Interviewer: The target is a nitroreductase family protein from Eubacteriales.

Target sequence: MDAISCIEERQSVRKFLSKPIDRDLITKLVDLAGQIPSWKNAQPTRYAAIDSREILDRLAEEATPDFNSRVLRGAHAAVAVTAVKKRSGFERDGSPSTKYGDGYTFFDCGVSCQTFCLAAKDHGIGTVILGVFDIDKASAILNVPPEEELIALIALGYPDGETPKVKKKDHEKLLRWL

Starting minibinder: SKSGHSDEFYENIGFYSVEKLKEMDREFREVEEEIEKFAKENPGIDPKEFSKIRDKMYDDYYKKFGLL

Co-folded model of the target and the binder:
Amino acid sequence: MDAISCIEERQSVRKFLSKPIDRDLITKLVDLAGQIPSWKNAQPTRYAAIDSREILDRLAEEATPDFNSRVLRGAHAAVAVTAVKKRSGFERDGSPSTKYGDGYTFFDCGVSCQTFCLAAKDHGIGTVILGVFDIDKASAILNVPPEEELIALIALGYPDGETPKVKKKDHEKLLRWL
Amino acid sequence: SKSGHSDEFYENIGFYSVEKLKEMDREFREVEEEIEKFAKENPGIDPKEFSKIRDKMYDDYYKKFGLL
């Protein structure tokens, strides 16, 4: 699909068919998400793909509130989005490059997450970015390396039905000229 | 509580207050109970129509809490 259609049609999908997602497809989505620009091309984002029902159910039971547990129990797969610590926004000696400290770590991961979601949409895969969970518990369940921090979980699957469009602000609110 | 989590569980999440998370989960469980009640009261309902109604109730919940 063209870029404009993909941007306009992507929605946060929380209801999924039981149809499995081919691992080769998830691999392709990660390669596409890796095309993002990042701070000094630091490429801090890492992905842990999860299609084990056991692990997804552990995350749902142990690390998420009920409103996110439902999403994980219904999802075919999830992707944990982590970032290499002290990479984006830092000098090679570990000192901050900017007044934002580690802010560009989160900025780059945000670009990565949305790019992943758009690539998924282009392949008929619904996604939702989950930000509310016990970070420490989820990190332990997923064996997140100590040099990385867990930023988000993306639940994914083939959409079950339609997702209503969410009303968005337009340029009247979002844009000012100088 | 039946499916409730301890205050420590919510404290460890670290997002929102414990009070807010408990409110969000309590209201989520109420939505699920209302859906179950609707299904029991309408046993002959077309499954596609039921799915639209159920999905709308979930979507209204997510919109209320800024999760949509």
């Amino acid at each position: 699909m063209d870029a404009i259609s993909c941007i306009e049609e992507r929605q946060s999908v929380r209801k999924f068919l039981s149809k499995p997602i081919d691992r080769d497809l998830i691999t392709k989505l990660v390669d596409l998400a890796g095309q993002i620009p990042s701070w000094k091309n630091a490429q801090p984002t890492r992905y842990a793909a999860i299609d084990s029902r056991e692990i997804l159910d552990r995350l749902a039971e142990e690390a998420t509130p009920d409103f996110n547990s439902r999403v994980l129990r219904g999802a075919h797969a999830a992707v944990a989005v982590t970032a290499v610590k002290k990479r984006s926004g830092f000098e090679r000696d570990g000192s901050p490059s900017t007044k934002y400290g580690d802010g560009y770590t989160f900025f780059d991961c945000g670009v990565s997450c949305q790019t992943f979601c758009l690539a998924a949409k282009d392949h008929g895969i619904g996604t939702v970015i989950l930000g509310v969970f016990d970070i420490d518990k989820a990190s332990a369940i997923l064996n997140v390396p100590p040099e990385e921090e867990l930023i988000a979980l993306i639940a994914l699957g083939y959409p079950d039905g339609e997702t209503p469009k969410v009303k968005k602000k337009d340029h009247e609110k979002l844009l000012r000229w100088l | 509580s039946k499916s409730g989590h301890s205050d420590e569980f919510y404290e460890n999440i670290g997002f929102y207050s414990v009070e807010k998370l408990k409110e969000m989960d309590r209201e989520f469980r109420e939505v699920e109970e209302e859906i179950e009640k609707f299904a029991k009261e309408n046993p002959g309902i077309d499954p596609k129509e039921f799915s639209k109604i159920r999905d709308k109730m979930y979507d209204d919940y997510y919109k209320k809490f800024g999760l949509l």

Designer: Every structure and binding outcome here is a computed prediction, and nothing has been measured.

Interviewer: The first candidate combines Arg29Lys and Leu67Met. Binder Arg29 forms a salt bridge with target Asp66, while Leu67 rests on target Phe67 and hydrogen-bonds through its backbone to Arg14. Is my colleague right to expect poorer binding?

Designer: No, predicted binding is comparable. Met67 still lies against Phe67, but both polar links go, suggesting that neither is essential. The starting design remains the baseline.

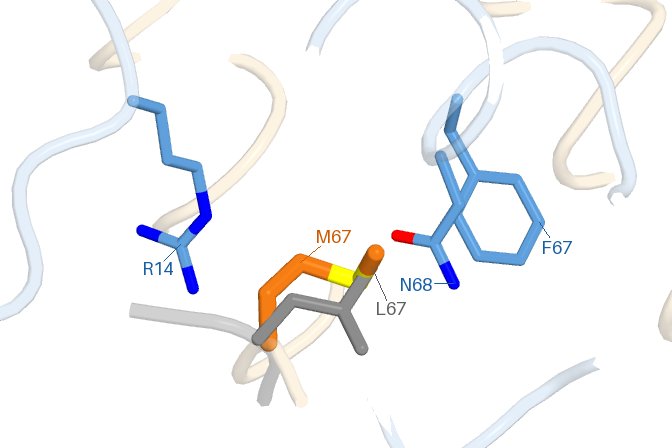
Leu67Met beside target Arg14, Phe67 and Asn68, with the old side chain gray, the new one orange and target residues blue. In every panel, a dashed line is a polar contact in that particular model; a bond that most other predictions lack is treated as absent in the text.

Interviewer: Binder Asp55 packs against target Lys15 and pairs with its charge. Is Asp55Trp better, worse or the same?

Designer: About the same, by prediction. Tryptophan lies against the lysine, perhaps making up in packing for the lost salt bridge.

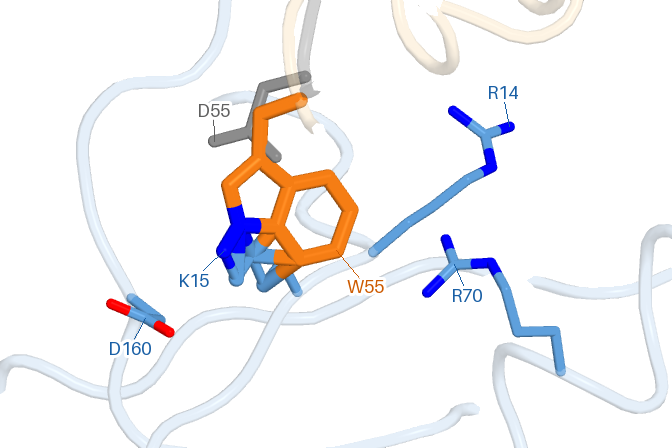
Asp55Trp with target Arg14, Lys15, Arg70 and Asp160.

Interviewer: Would Arg29Gln, replacing that salt bridge partner of target Asp66, strengthen the grip?

Designer: No, modelled binding stays roughly where it is. Glutamine hydrogen-bonds to Asp66, so a positive charge seems optional here.

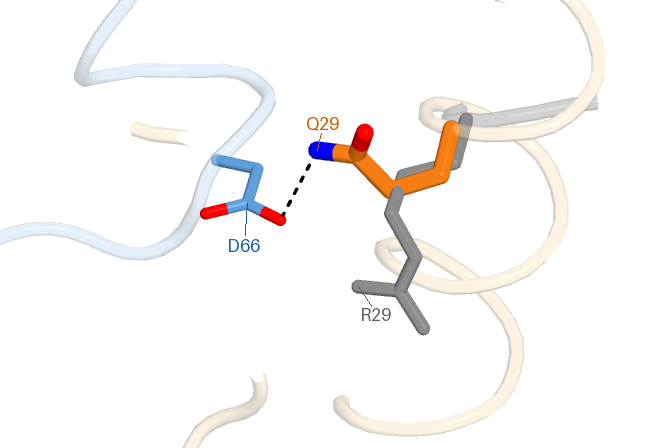
Arg29Gln with target Asp66.

Interviewer: Binder Ile13 sits against target Pro65, Phe133 and Asp134, and binder Tyr61 against Phe67. Do Ile13Pro and Tyr61Phe together favour complex formation?

Designer: They are predicted to disfavour it, and no reliable binding arrangement emerges. Proline lacks a backbone hydrogen-bond donor and may disturb the first helix, but I cannot separate the two replacements.

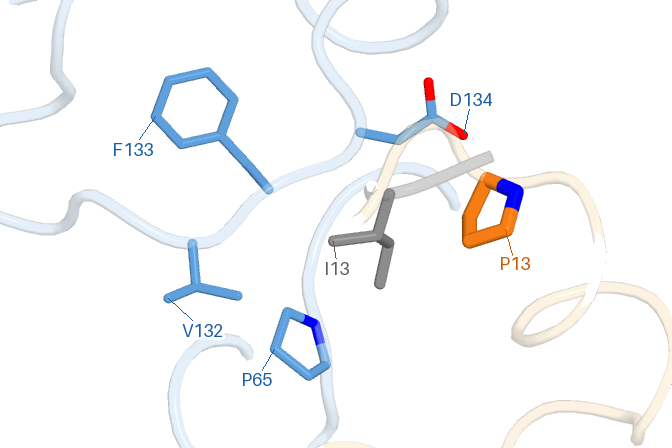
Ile13Pro with target Pro65, Val132, Phe133 and Asp134.

Interviewer: His5, in a binder loop, hydrogen-bonds to target Asp66. Which binds more strongly, His5Arg or the baseline?

Designer: The variant is predicted to be stronger and becomes the baseline. Arg5 forms a salt bridge with Asp66 and hydrogen-bonds to target Ser69 and the backbone of Ala60, Glu61 and Thr64. Its long reach and multiple donors probably outweigh repulsion from nearby target Arg73.

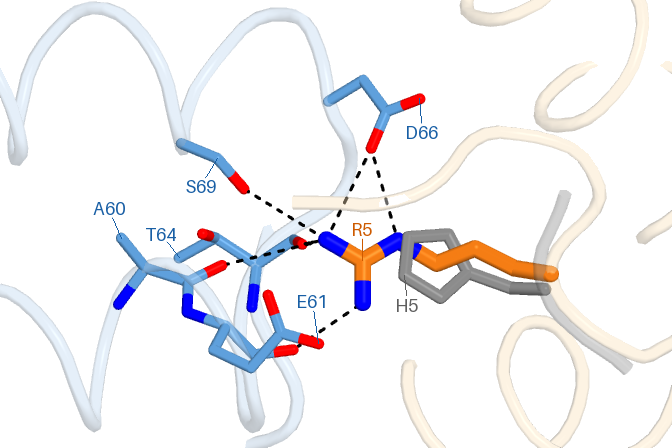
His5Arg with target Ala60, Glu61, Thr64, Asp66 and Ser69.

Interviewer: Binder Tyr16 only grazes target Val132, and Tyr61 leans on Phe67. Do Tyr16Ala and Tyr61Trp undermine what the baseline does well?

Designer: No, they build on it with a large predicted gain, and both are carried forward. Ala16 has no lasting contact, while Trp61 offers Phe67 a broader ring. Binder Phe9 and Leu21 gain packing on Pro65, and Asp25 on Phe67. Binder Phe15 leaves Gly131 and Ile135, and Leu67 leaves Phe67. The binder may settle better around Pro65 and Phe67, though neither replacement can take sole credit.

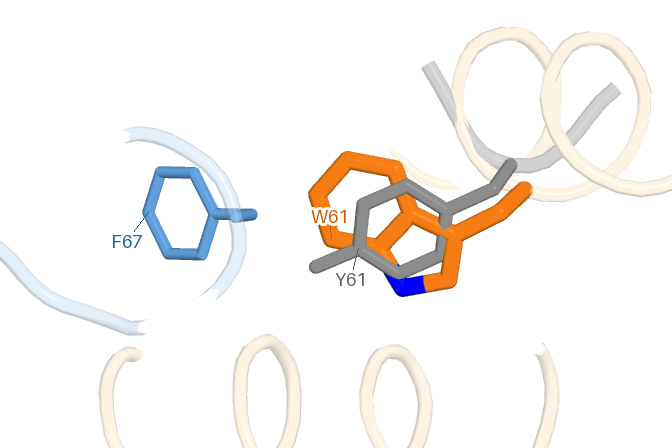
Tyr61Trp with target Phe67.

Interviewer: Binder Glu32 brushes target Arg70, and Tyr58 packs against it. My colleague expects Glu32His with Tyr58Ile to bind more poorly. Is that so?

Designer: Yes, the prediction agrees. His32 hydrogen-bonds to Arg70, but Ile58 hardly reaches it. Binder Tyr62 also loses its hydrogen bond to Arg70, and Asp59 a salt bridge to target Lys15. An aromatic face may support the arginine better than a short branched chain, although the replacements are confounded.

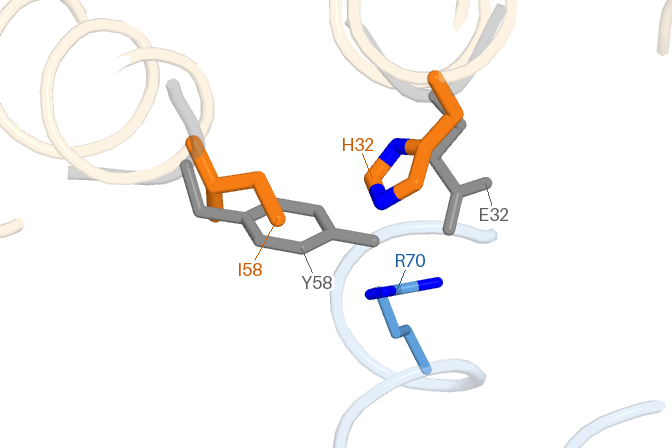
Tyr58Ile and Glu32His with target Arg70.

Interviewer: Binder Arg54 lies near the like charge of target Arg70, and Asp59 pairs with Lys15. Is Arg54Glu with Asp59Asn better, worse or the same?

Designer: Better in the model, so this becomes the baseline. Glu54 takes up a salt bridge with Lys15, and Asn59 packs on target Pro164. Binder Ser51 gains a hydrogen bond to Lys15, while Asp55 stops packing against it but keeps its salt bridge. Trading repulsion for attraction plausibly helps, though only the pair is tested.

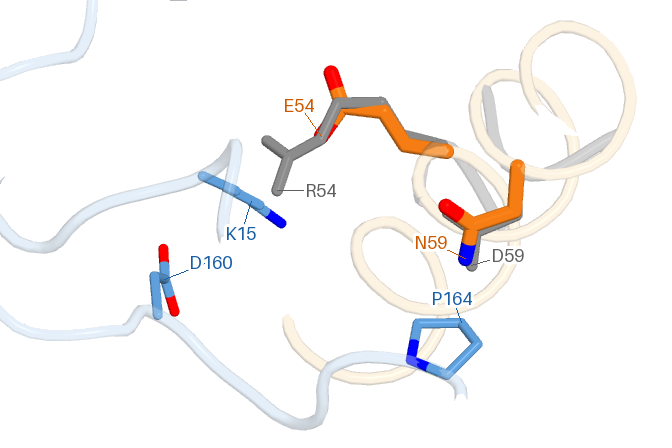
Asp59Asn and Arg54Glu with target Lys15, Asp160 and Pro164.

Interviewer: Binder Phe9 covers target Thr64 and Pro65, while Arg29 packs and pairs with Asp66. Would Phe9Met with Arg29Asp tighten the grip?

Designer: No, the predicted grip weakens. Met9 keeps only Thr64, and Asp29 puts a negative charge against Asp66. Lost packing, repulsion or both could outweigh the new contacts of binder Ser3 with Asp66 and Arg5 with Glu61.

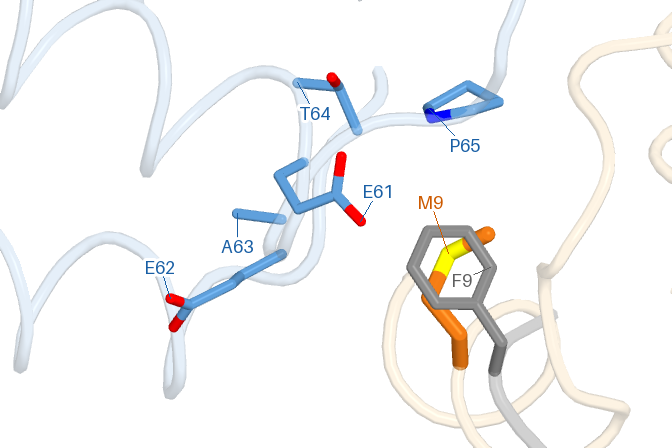
Phe9Met with target Glu61, Glu62, Ala63, Thr64 and Pro65.

Interviewer: Binder Arg5 holds target Asp66, Ser69 and the neighbouring backbone. Is complex formation favoured or disfavoured by Arg5Glu?

Designer: Disfavoured, according to the prediction. Glutamate cannot donate those hydrogen bonds and faces the like charge of Asp66. Binder Lys2 moves in on Ala60, Glu61 and Thr64, apparently without making up the loss.

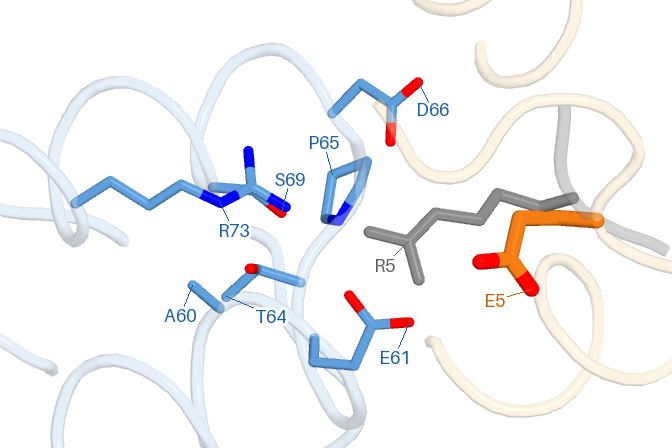
Arg5Glu with target Ala60, Glu61, Thr64, Pro65, Asp66, Ser69 and Arg73.

Interviewer: Binder Glu23 and Ile53 have no persistent target contact. How does Glu23Lys with Ile53Val rank against the baseline?

Designer: They look equivalent in the model. Neither new side chain engages the target, which probably explains it.

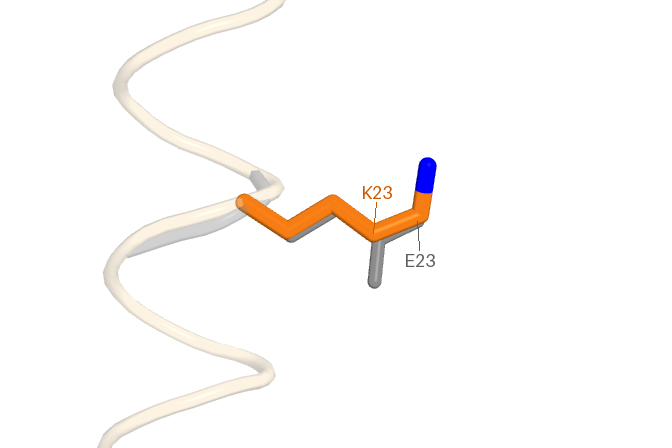
Glu23Lys, with no target residue near enough to draw.

Interviewer: Binder Lys63 also lacks a stable contact. Does Glu23Lys with Lys63Arg undermine the baseline?

Designer: No, predicted binding keeps pace. Lys23 stays clear of the target, and Arg63 only skims Pro164, probably too lightly to matter.

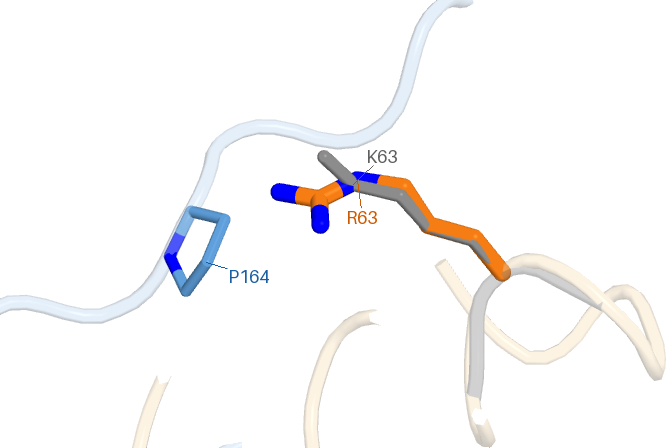
Lys63Arg with target Pro164.

Interviewer: My colleague thinks Lys63Arg alone, at that non-contacting position, binds more poorly. Does it?

Designer: No, computed binding is comparable. Arg63 keeps the charge and here makes no lasting contact at all.

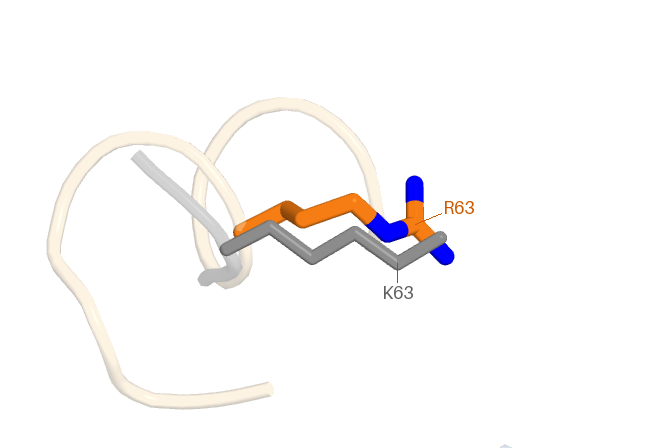
Lys63Arg, with no target residue within drawing range.

Interviewer: Phe28, in the binder's second helix, packs against target Asp66, Phe67 and Arg70. Is Phe28Val better, worse or the same?

Designer: Worse, by prediction. Valine retains Asp66 and Phe67 but misses Arg70, and binder Asp25 loses its packing on Phe67. This single replacement suggests that the position needs enough bulk to span all three.

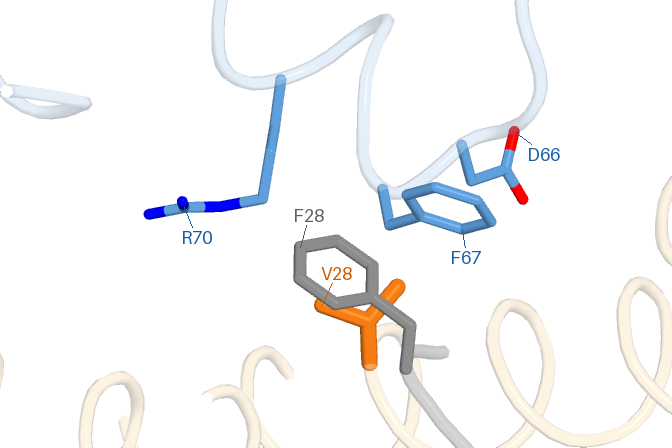
Phe28Val with target Asp66, Phe67 and Arg70.

Interviewer: Would Glu23Lys by itself, where the binder's glutamate has no target partner, strengthen the grip?

Designer: No, expected binding stays about level. Lysine finds no partner either, so the charge here seems unimportant.

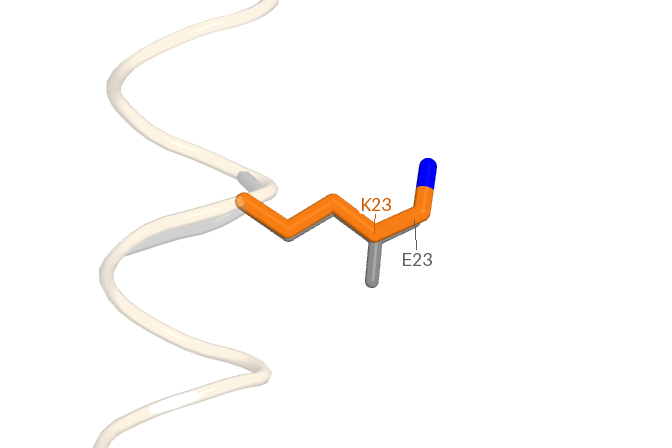
Glu23Lys, with no target residue close by.

Interviewer: Binder Ile13 contacts target Pro65, Phe133 and Asp134, and the backbone of Leu67 bonds to Arg14. Do Ile13Leu and Leu67Phe favour or disfavour the complex?

Designer: Neither, in the model. Leu13 preserves the same contacts, as a similar hydrophobic side chain might. The binder's new Phe67 loses the hydrogen bond and only brushes target Arg14, Phe67 and Val166, while binder Leu21 slips off Pro65. Those losses appear tolerable.

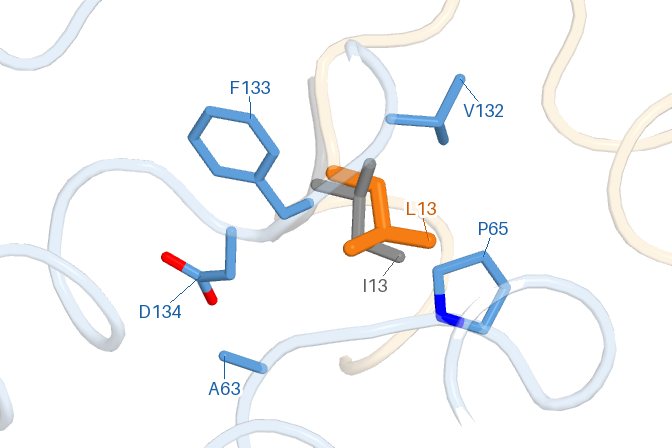
Ile13Leu with target Ala63, Pro65, Val132, Phe133 and Asp134.

Interviewer: Binder Glu32 lightly touches target Arg70, and Leu68 rests on Pro164. Which is stronger, Glu32Tyr with Leu68Phe or the baseline?

Designer: The baseline is predicted to bind more strongly. Tyr32 has no consistent contact. Phe68 leaves Pro164 and hydrogen-bonds through its backbone to Arg14, while binder Leu67 regains target Phe67. The tail seems to shift, but these contacts do not clearly explain the decline.

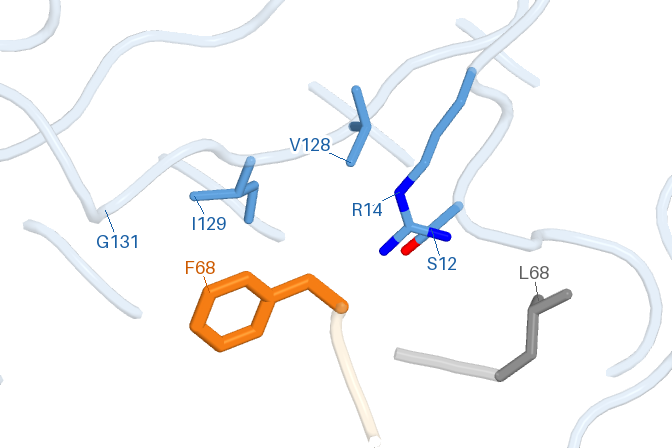
Leu68Phe with target Ser12, Arg14, Val128, Ile129 and Gly131, with the old binder laid onto the new pose.

Interviewer: Which design is best overall?

Designer: The one carrying His5Arg, Tyr16Ala, Arg54Glu, Asp59Asn and Tyr61Trp. It is predicted to bind far better than the start, with a confidently modelled interface.

Its sequence: SKSGRSDEFYENIGFASVEKLKEMDREFREVEEEIEKFAKENPGIDPKEFSKIEDKMYNDWYKKFGLL

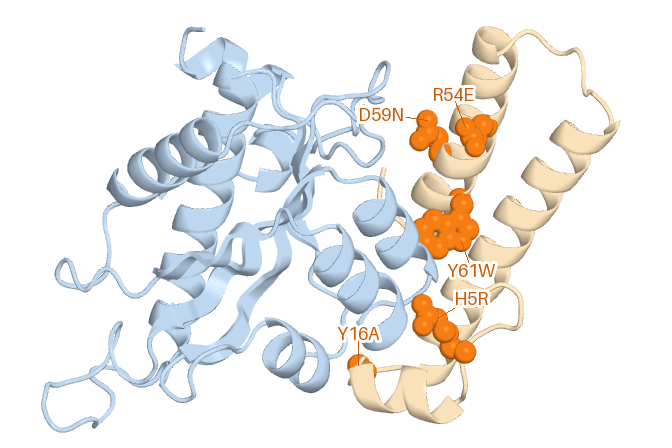
The whole final complex, with the target pale blue, the binder pale orange and side chains that differ from the start as orange spheres.

Interviewer: What does this target want from a binder?

Designer: The predictions favour hydrophobic cover over target Pro65 and Phe67, supplied by binder Phe9, Ile13, Leu21, Met24, Phe28 and Trp61, with leucine apparently acceptable at position 13. Binder Asp25 adds hydrogen bonds to the backbone of Asp66 and Phe67. They favour arginine at position 5 for target Asp66 and the nearby backbone, aromatic rings at 28, 58 and 62 around target Arg70, and acids at 54 and 55 beside target Lys15, although 55 tolerates tryptophan. Position 29 accepts arginine, lysine or glutamine, while 23, 53 and 63 seem indifferent to the replacements tried.

The clearest things to avoid are an acid at position 5 and a small side chain at 28. Proline at 13, methionine at 9, aspartate at 29, isoleucine at 58, phenylalanine at 68 and replacements of Glu32 are also suspect, but each appears only in a pair, so its own predicted cost is uncertain.